The target is ATP synthase subunit delta from Gammaproteobacteria.

Target sequence: MSEYITIARPYAKAVFDLANKNSKSLEEWDSFLSYLSSIVSDSSIVSIIKNRTINYNDKSRMIISFFDNFDTTLDKEISTYFNNFVYVLAYYGRLLCISDVHFVYKQYMNQALGCVDALVKVPCDINSYQKDDIVNSLAKRFDKKVNALFEVEENLLGGFCVKIGDSVLDASIIGNLQSLSSKIML

Starting binder sequence: SEEERRERELRALRKLRVFLEKAEELREEFKKANGGKSGKELTKEFIKLALSLFRAIMAAEDEEQ

All structures and binding effects described here are computed predictions, not measurements.

## Candidate 1

The starting design is the first reference. Its Phe54, on helix 2, nestles among target Ser44, Ile45, Ile48, Met62 and Phe66, and its Arg55 forms a salt bridge with target Asp42. How does tyrosine in place of Phe54, with glutamate in place of Arg55, affect affinity?

Prediction: Computed affinity falls sharply.

No reliable bound arrangement emerges. Burying a hydroxyl and setting a negative charge beside Asp42 could both be costly, but their effects cannot be separated.

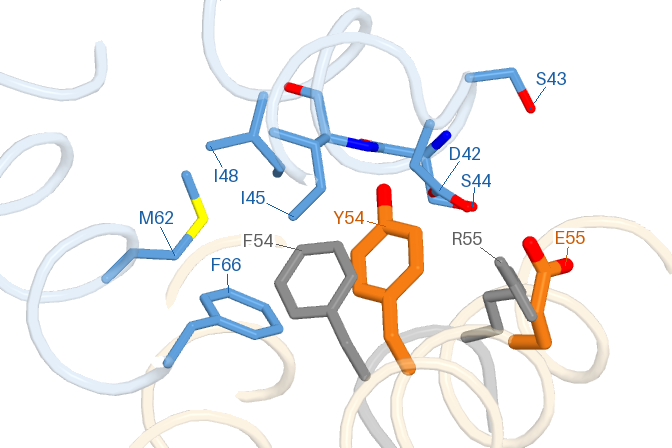
Tyrosine and glutamate in place of Phe54 and Arg55, overlaid on the reference pose near target Asp42 and Ile45, with old side chains gray, new ones orange and target residues blue. Each close-up shows one of several predicted models, with close polar atoms joined by dashes; some don't hold up in repeat predictions, and the text doesn't count them.

## Candidate 2

Binder Lys37, in the loop, grazes target Phe70, while binder Met58 rests against target Ile48. Is asparagine in place of Lys37, with arginine in place of Met58, affinity-enhancing, affinity-reducing or neutral?

Prediction: Strongly affinity-reducing in the model.

The binder cannot be placed with confidence. A charge against hydrophobic Ile48 is a plausible cause, though the loop edit may contribute.

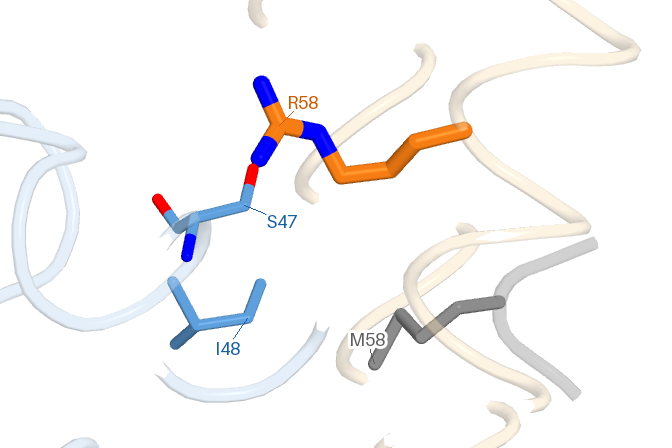
Arginine in place of Met58, overlaid on the reference pose beside target Ser47 and Ile48.

## Candidate 3

Binder Phe54 fills the largely hydrophobic patch around target Ile45, Ile48 and Met62. Is histidine in place of Phe54 bad news for binding?

Prediction: Yes, it is expected to be very bad news.

This edit alone leaves no convincing complex. Histidine keeps a ring, but is probably too small and polar for the patch.

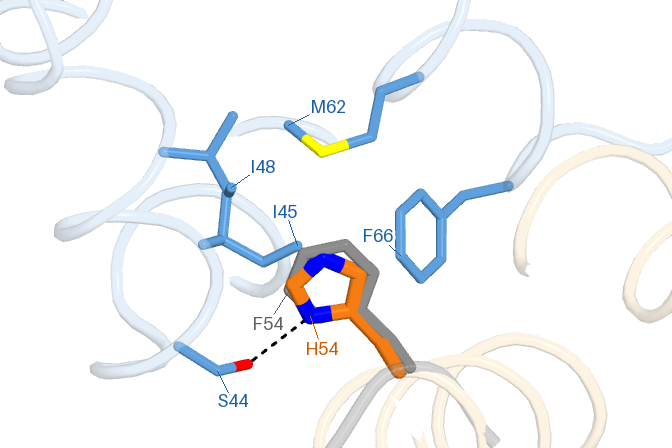
Histidine in place of Phe54, among target Ile45, Ile48, Met62 and Phe66.

## Candidate 4

Binder Glu9, on helix 1, lies against target Thr53, and binder Phe54 occupies the hydrophobic patch. Does leucine in place of both Glu9 and Phe54 weaken or strengthen the binder's grip?

Prediction: It greatly weakens the modelled grip.

The new contacts are too uncertain to describe. Leucine is hydrophobic but lacks phenylalanine's broad, flat face, so shape may matter at position 54, although the Glu9 edit could share the blame.

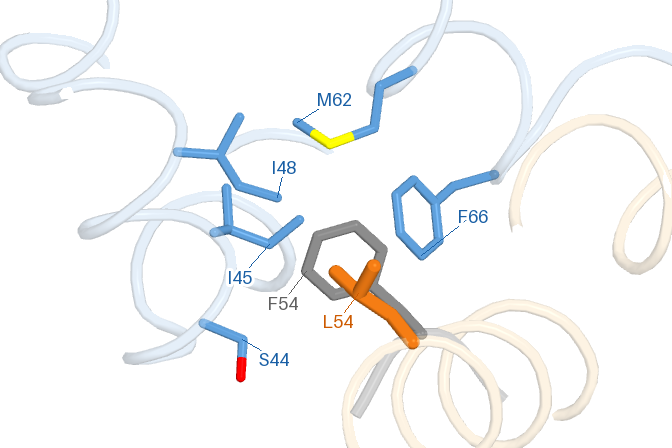
Leucine in place of Phe54, among target Ile45, Ile48, Met62 and Phe66.

## Candidate 5

On helix 1, binder Arg17 has no consistent target partner, and binder Lys31 leans on target Phe70. Would lysine in place of Arg17, with arginine in place of Lys31, make the binder better?

Prediction: Probably, yes. Both edits carry forward into a new reference.

Lys17 forms a salt bridge with target Asp58, despite the nearby positive charge of target Arg61. Arg31 only brushes target Asn69, while binder Phe46 gains contact with Phe70. The salt bridge may explain the gain, but neither edit is tested alone.

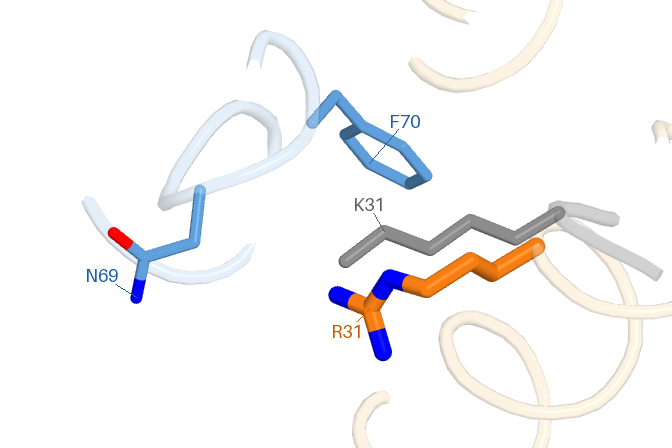
Arginine in place of Lys31, near target Asn69 and Phe70.

## Candidate 6

Binder Leu13, on helix 1, sits against target Ile54, and binder Phe54 now meets target Ser44, Ile45, Ile48 and Met62. Does glutamate in place of Leu13, with histidine in place of Phe54, impair binding?

Prediction: Yes, computed binding is impaired.

Glu13 still touches Ile54 but brings a negative charge near target Asp58. His54 hydrogen-bonds to Ser44 and keeps Ile45, yet loses Ile48 and Met62. Lost hydrophobic packing would fit candidate 3, and repulsion may add to the cost.

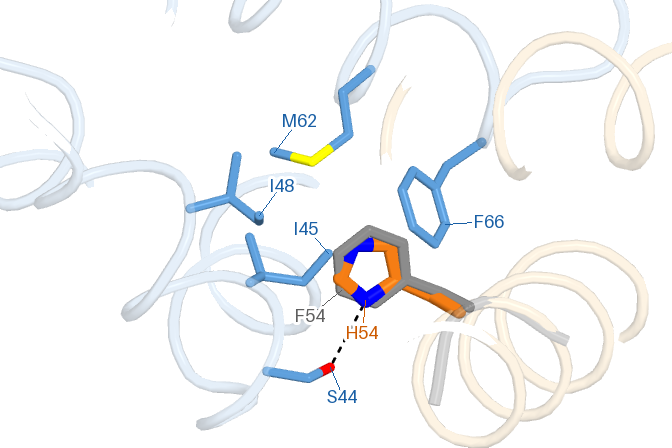
Histidine in place of Phe54, with target Ser44, Ile45, Ile48 and Met62.

## Candidate 7

Binder Arg27, on helix 1, hydrogen-bonds to the backbone of target Ser65 and touches target Phe70. In the loop, binder Ser38 hydrogen-bonds to target Asp71. What happens to affinity with leucine in place of Arg27 and histidine in place of Ser38?

Prediction: Expected affinity drops steeply.

No dependable complex results. Leucine's side chain cannot hydrogen-bond, and histidine may crowd the loop, so either could be responsible.

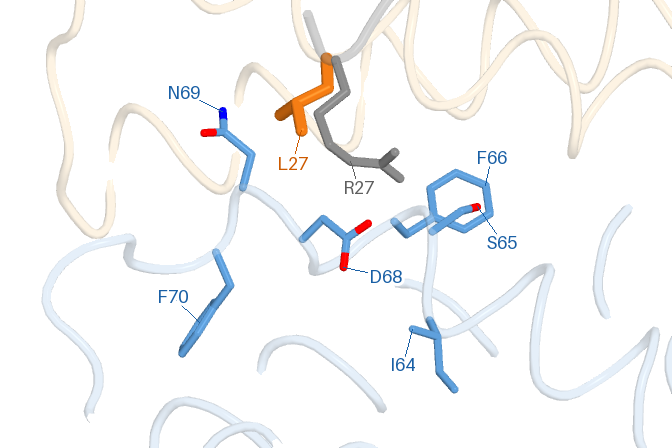
Leucine in place of Arg27, near target Ser65, Asp68 and Phe70.

## Candidate 8

Binder Phe19, on helix 1, meets target Phe66. How would you classify histidine in place of Phe19: affinity-enhancing, affinity-reducing or neutral?

Prediction: Markedly affinity-reducing, as modelled.

The binder's position becomes uncertain. As at position 54, a polar ring seems a poor substitute in a hydrophobic contact.

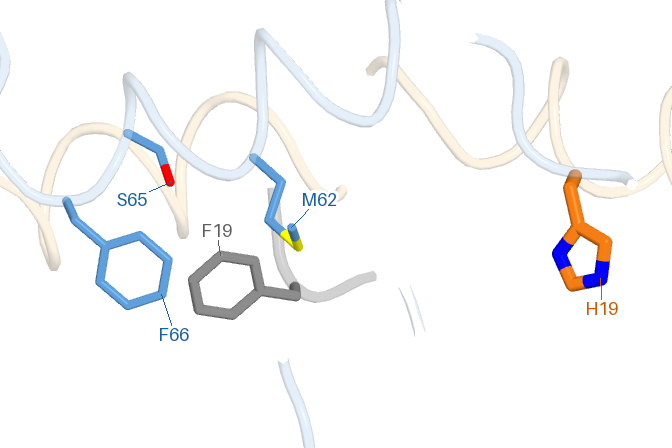
Histidine in place of Phe19, overlaid on the reference pose by target Met62, Ser65 and Phe66.

## Candidate 9

Binder Ala12, on helix 1, only just reaches target Ile48, Asn51 and Ile54. Is isoleucine in place of Ala12 bad news for binding?

Prediction: No, it is expected to be neither good nor bad. The reference stays.

Ile12 skims the same residues, suggesting that its extra hydrophobic bulk finds little to grip.

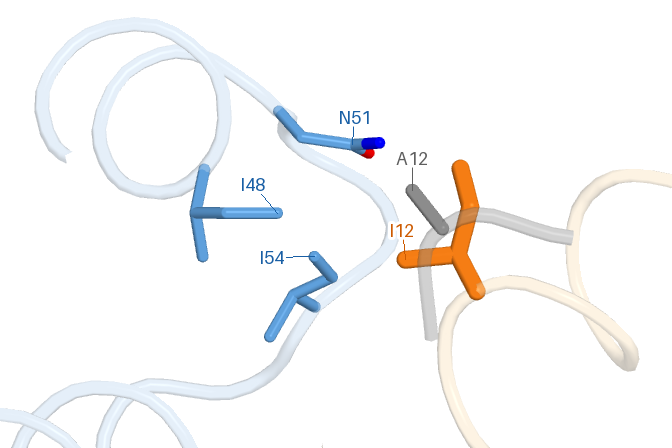
Isoleucine in place of Ala12, near target Ile48, Asn51 and Ile54.

## Candidate 10

Binder Leu20, on helix 1, lies along target Arg61. Would you say asparagine in place of Leu20 weakens or strengthens the grip?

Prediction: Neither; the computed grip is essentially unchanged, and the edit is not kept.

Asn20 hydrogen-bonds to target Ser65. Binder Arg27 and Arg31 gain contacts along target Phe67, Asp68 and Phe70, while binder Ile47 loses target Phe66. These changes may roughly cancel.

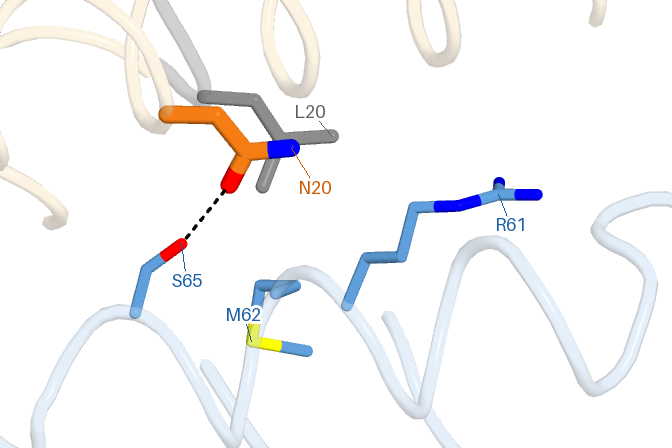
Asparagine in place of Leu20, near target Arg61, Met62 and Ser65.

## Candidate 11

Binder Phe54 presses against target Ser44, Ile45, Ile48 and Met62. Would aspartate in place of Phe54 make the binder better?

Prediction: Probably not; it looks far worse.

No trustworthy placement is found. Aspartate probably leaves the hydrophobic patch unfilled while burying a charge there.

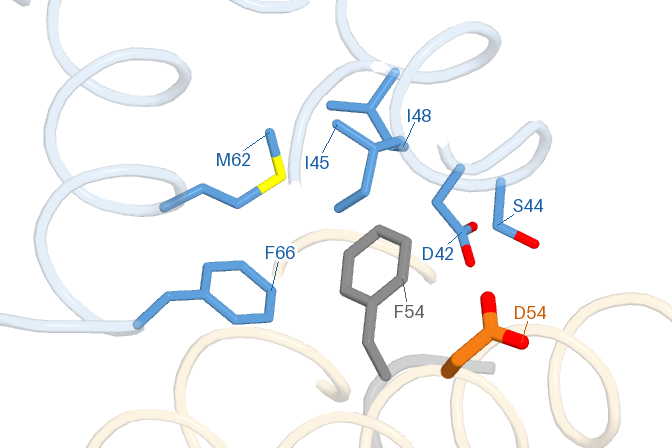
Aspartate in place of Phe54, overlaid on the reference pose near target Asp42, Ile45, Ile48 and Met62.

## Candidate 12

Binder Leu51, on helix 2, touches target Asp42, Ile45 and Phe66. Does aspartate in place of Leu51 impair binding?

Prediction: Yes, modelled binding is severely impaired.

The complex is too uncertain to read contacts from. The edit likely removes hydrophobic packing and adds repulsion from Asp42.

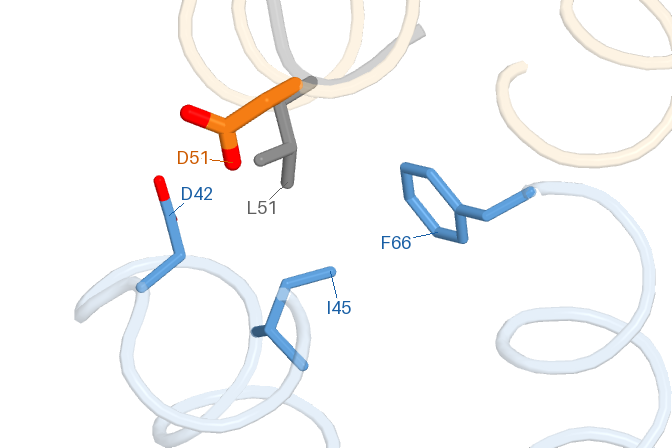
Aspartate in place of Leu51, overlaid on the reference pose beside target Asp42, Ile45 and Phe66.

## Candidate 13

Binder Ile47, on helix 2, fits against target Tyr35, Ile39 and Phe66. What effect does tyrosine in place of Ile47 have on affinity?

Prediction: No discernible effect on computed affinity. The reference keeps Ile47.

Tyr47 retains Tyr35 and Phe66 but loses Ile39. Binder Phe19 gains target Ser65, while binder Ser38 and Leu51 lose packing against target Asp71 and Ile45, respectively. The ring seems to preserve enough hydrophobic contact.

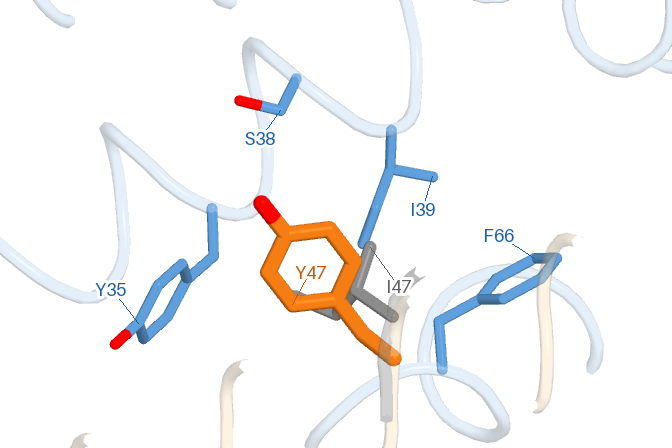
Tyrosine in place of Ile47, among target Tyr35, Ile39 and Phe66.

## Candidate 14

Binder Leu20 contacts target Arg61. Does isoleucine in place of Leu20 count as affinity-enhancing, affinity-reducing or neutral?

Prediction: Neutral in the model, so Leu20 stays.

Ile20 touches target Met62 as well as Arg61, and binder Leu16 reaches target Ile48, without evident benefit. Since asparagine is also tolerated, position 20 appears permissive.

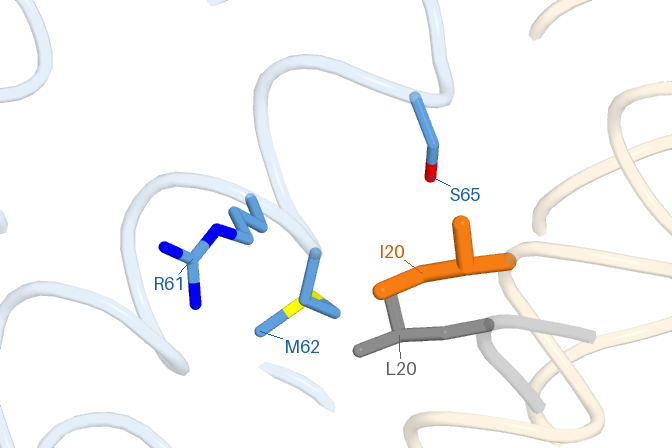
Isoleucine in place of Leu20, near target Arg61, Met62 and Ser65.

## Candidate 15

Binder Lys44, on helix 2, rests on target Tyr35. Is arginine in place of Lys44 bad news for binding?

Prediction: No, neither good nor bad for modelled binding. The reference is unchanged.

Arg44 makes the same contact. Both side chains are long and positive, so they probably serve equally well beside the ring.

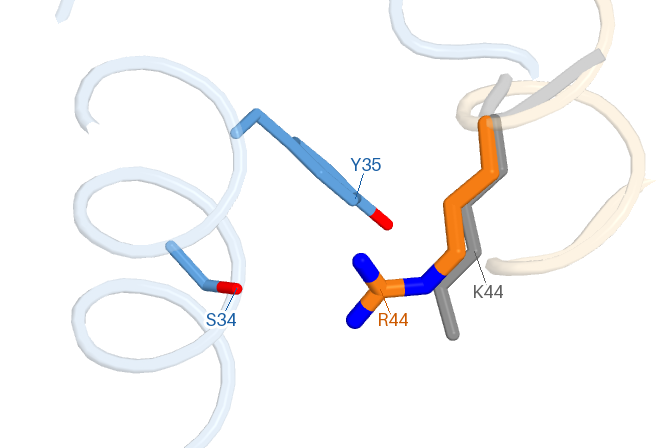
Arginine in place of Lys44, beside target Ser34 and Tyr35.

## Candidate 16

Binder Glu9 touches target Asn51 and hydrogen-bonds to target Thr53. Does lysine in place of Glu9 loosen or tighten the grip?

Prediction: Neither; the expected grip is about the same, and Glu9 remains.

Lys9 still lies against Thr53 but loses the hydrogen bond and the Asn51 contact. Those interactions may contribute little in this reference.

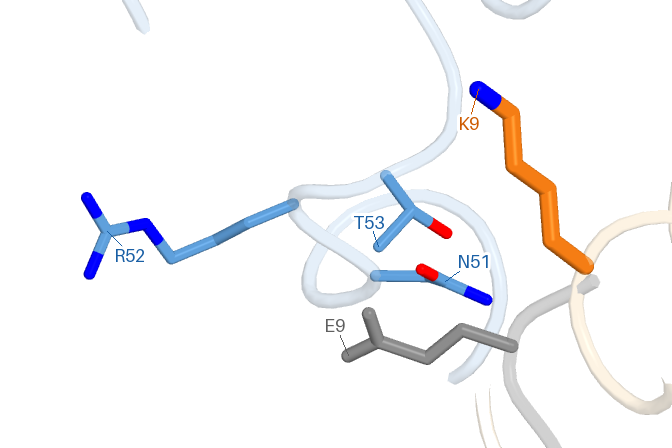
Lysine in place of Glu9, near target Asn51, Arg52 and Thr53.

## Candidate 17

Binder Ala12 makes only glancing contact with target Ile48, Asn51 and Ile54. Would glutamate in place of Ala12 make the binder better?

Prediction: Probably, yes. This candidate becomes the reference.

Glu12 hydrogen-bonds to target Ser47 and Asn51 and lies against Ile48. Binder Glu9 gains a hydrogen bond to the backbone of target Arg52, and binder Arg31 settles onto target Phe70. Since isoleucine here makes no clear difference, the gain likely comes from reaching polar partners rather than from size alone.

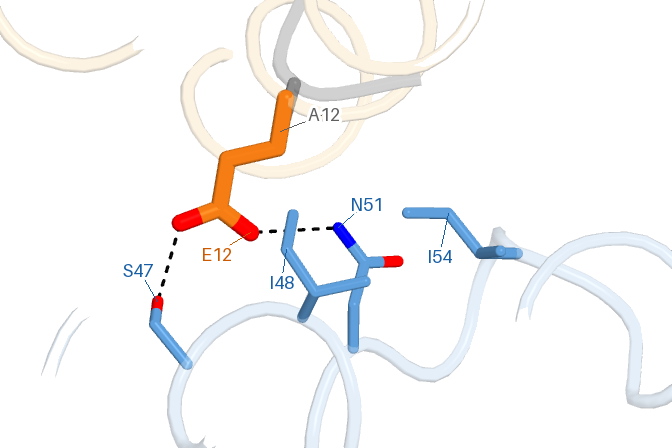
Glutamate in place of Ala12, near target Ser47, Ile48, Asn51 and Ile54.

## What the target wants

Candidate 17 is the best design overall and is predicted to be far better than the start. It carries glutamate in place of Ala12, lysine in place of Arg17 and arginine in place of Lys31.

Final binder sequence: SEEERRERELRELRKLKVFLEKAEELREEFRKANGGKSGKELTKEFIKLALSLFRAIMAAEDEEQ

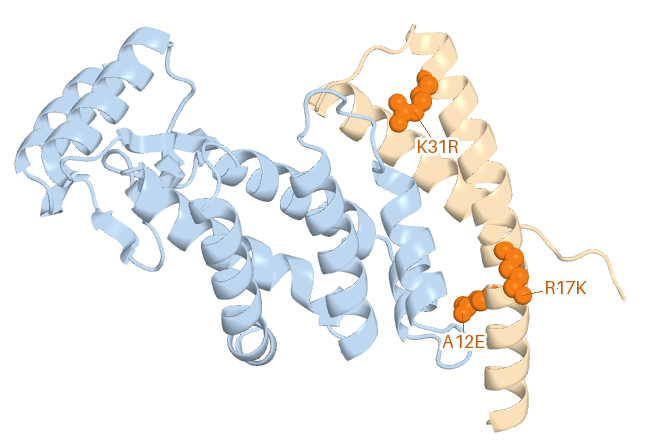
The final complex, with the target pale blue, the binder pale orange and side chains that differ from the start as orange spheres.

The predictions favor a hydrophobic core in which binder Phe19, Leu51 and Phe54 cover target Ile45, Ile48, Met62 and Phe66. Phenylalanine fares best of everything tried at position 54. Histidine at 19 or 54 and aspartate at 51 or 54 are each very damaging alone and are best avoided.

Around that core, they favor polar side chains that reach a partner, most clearly binder Glu12 with target Ser47 and Asn51. Binder Lys17 and Arg31 help as a pair, though the Lys17 salt bridge does not appear in the final complex. Keeping binder Leu13, Arg27, Ser38, Arg55 and Met58 is prudent, as is avoiding negative charges beside target Asp42 and Asp58, but that evidence comes mostly from paired edits. Binder positions 9, 20, 44 and 47 accept the single edits tried with no predicted gain, so an added contact alone does not promise a better design.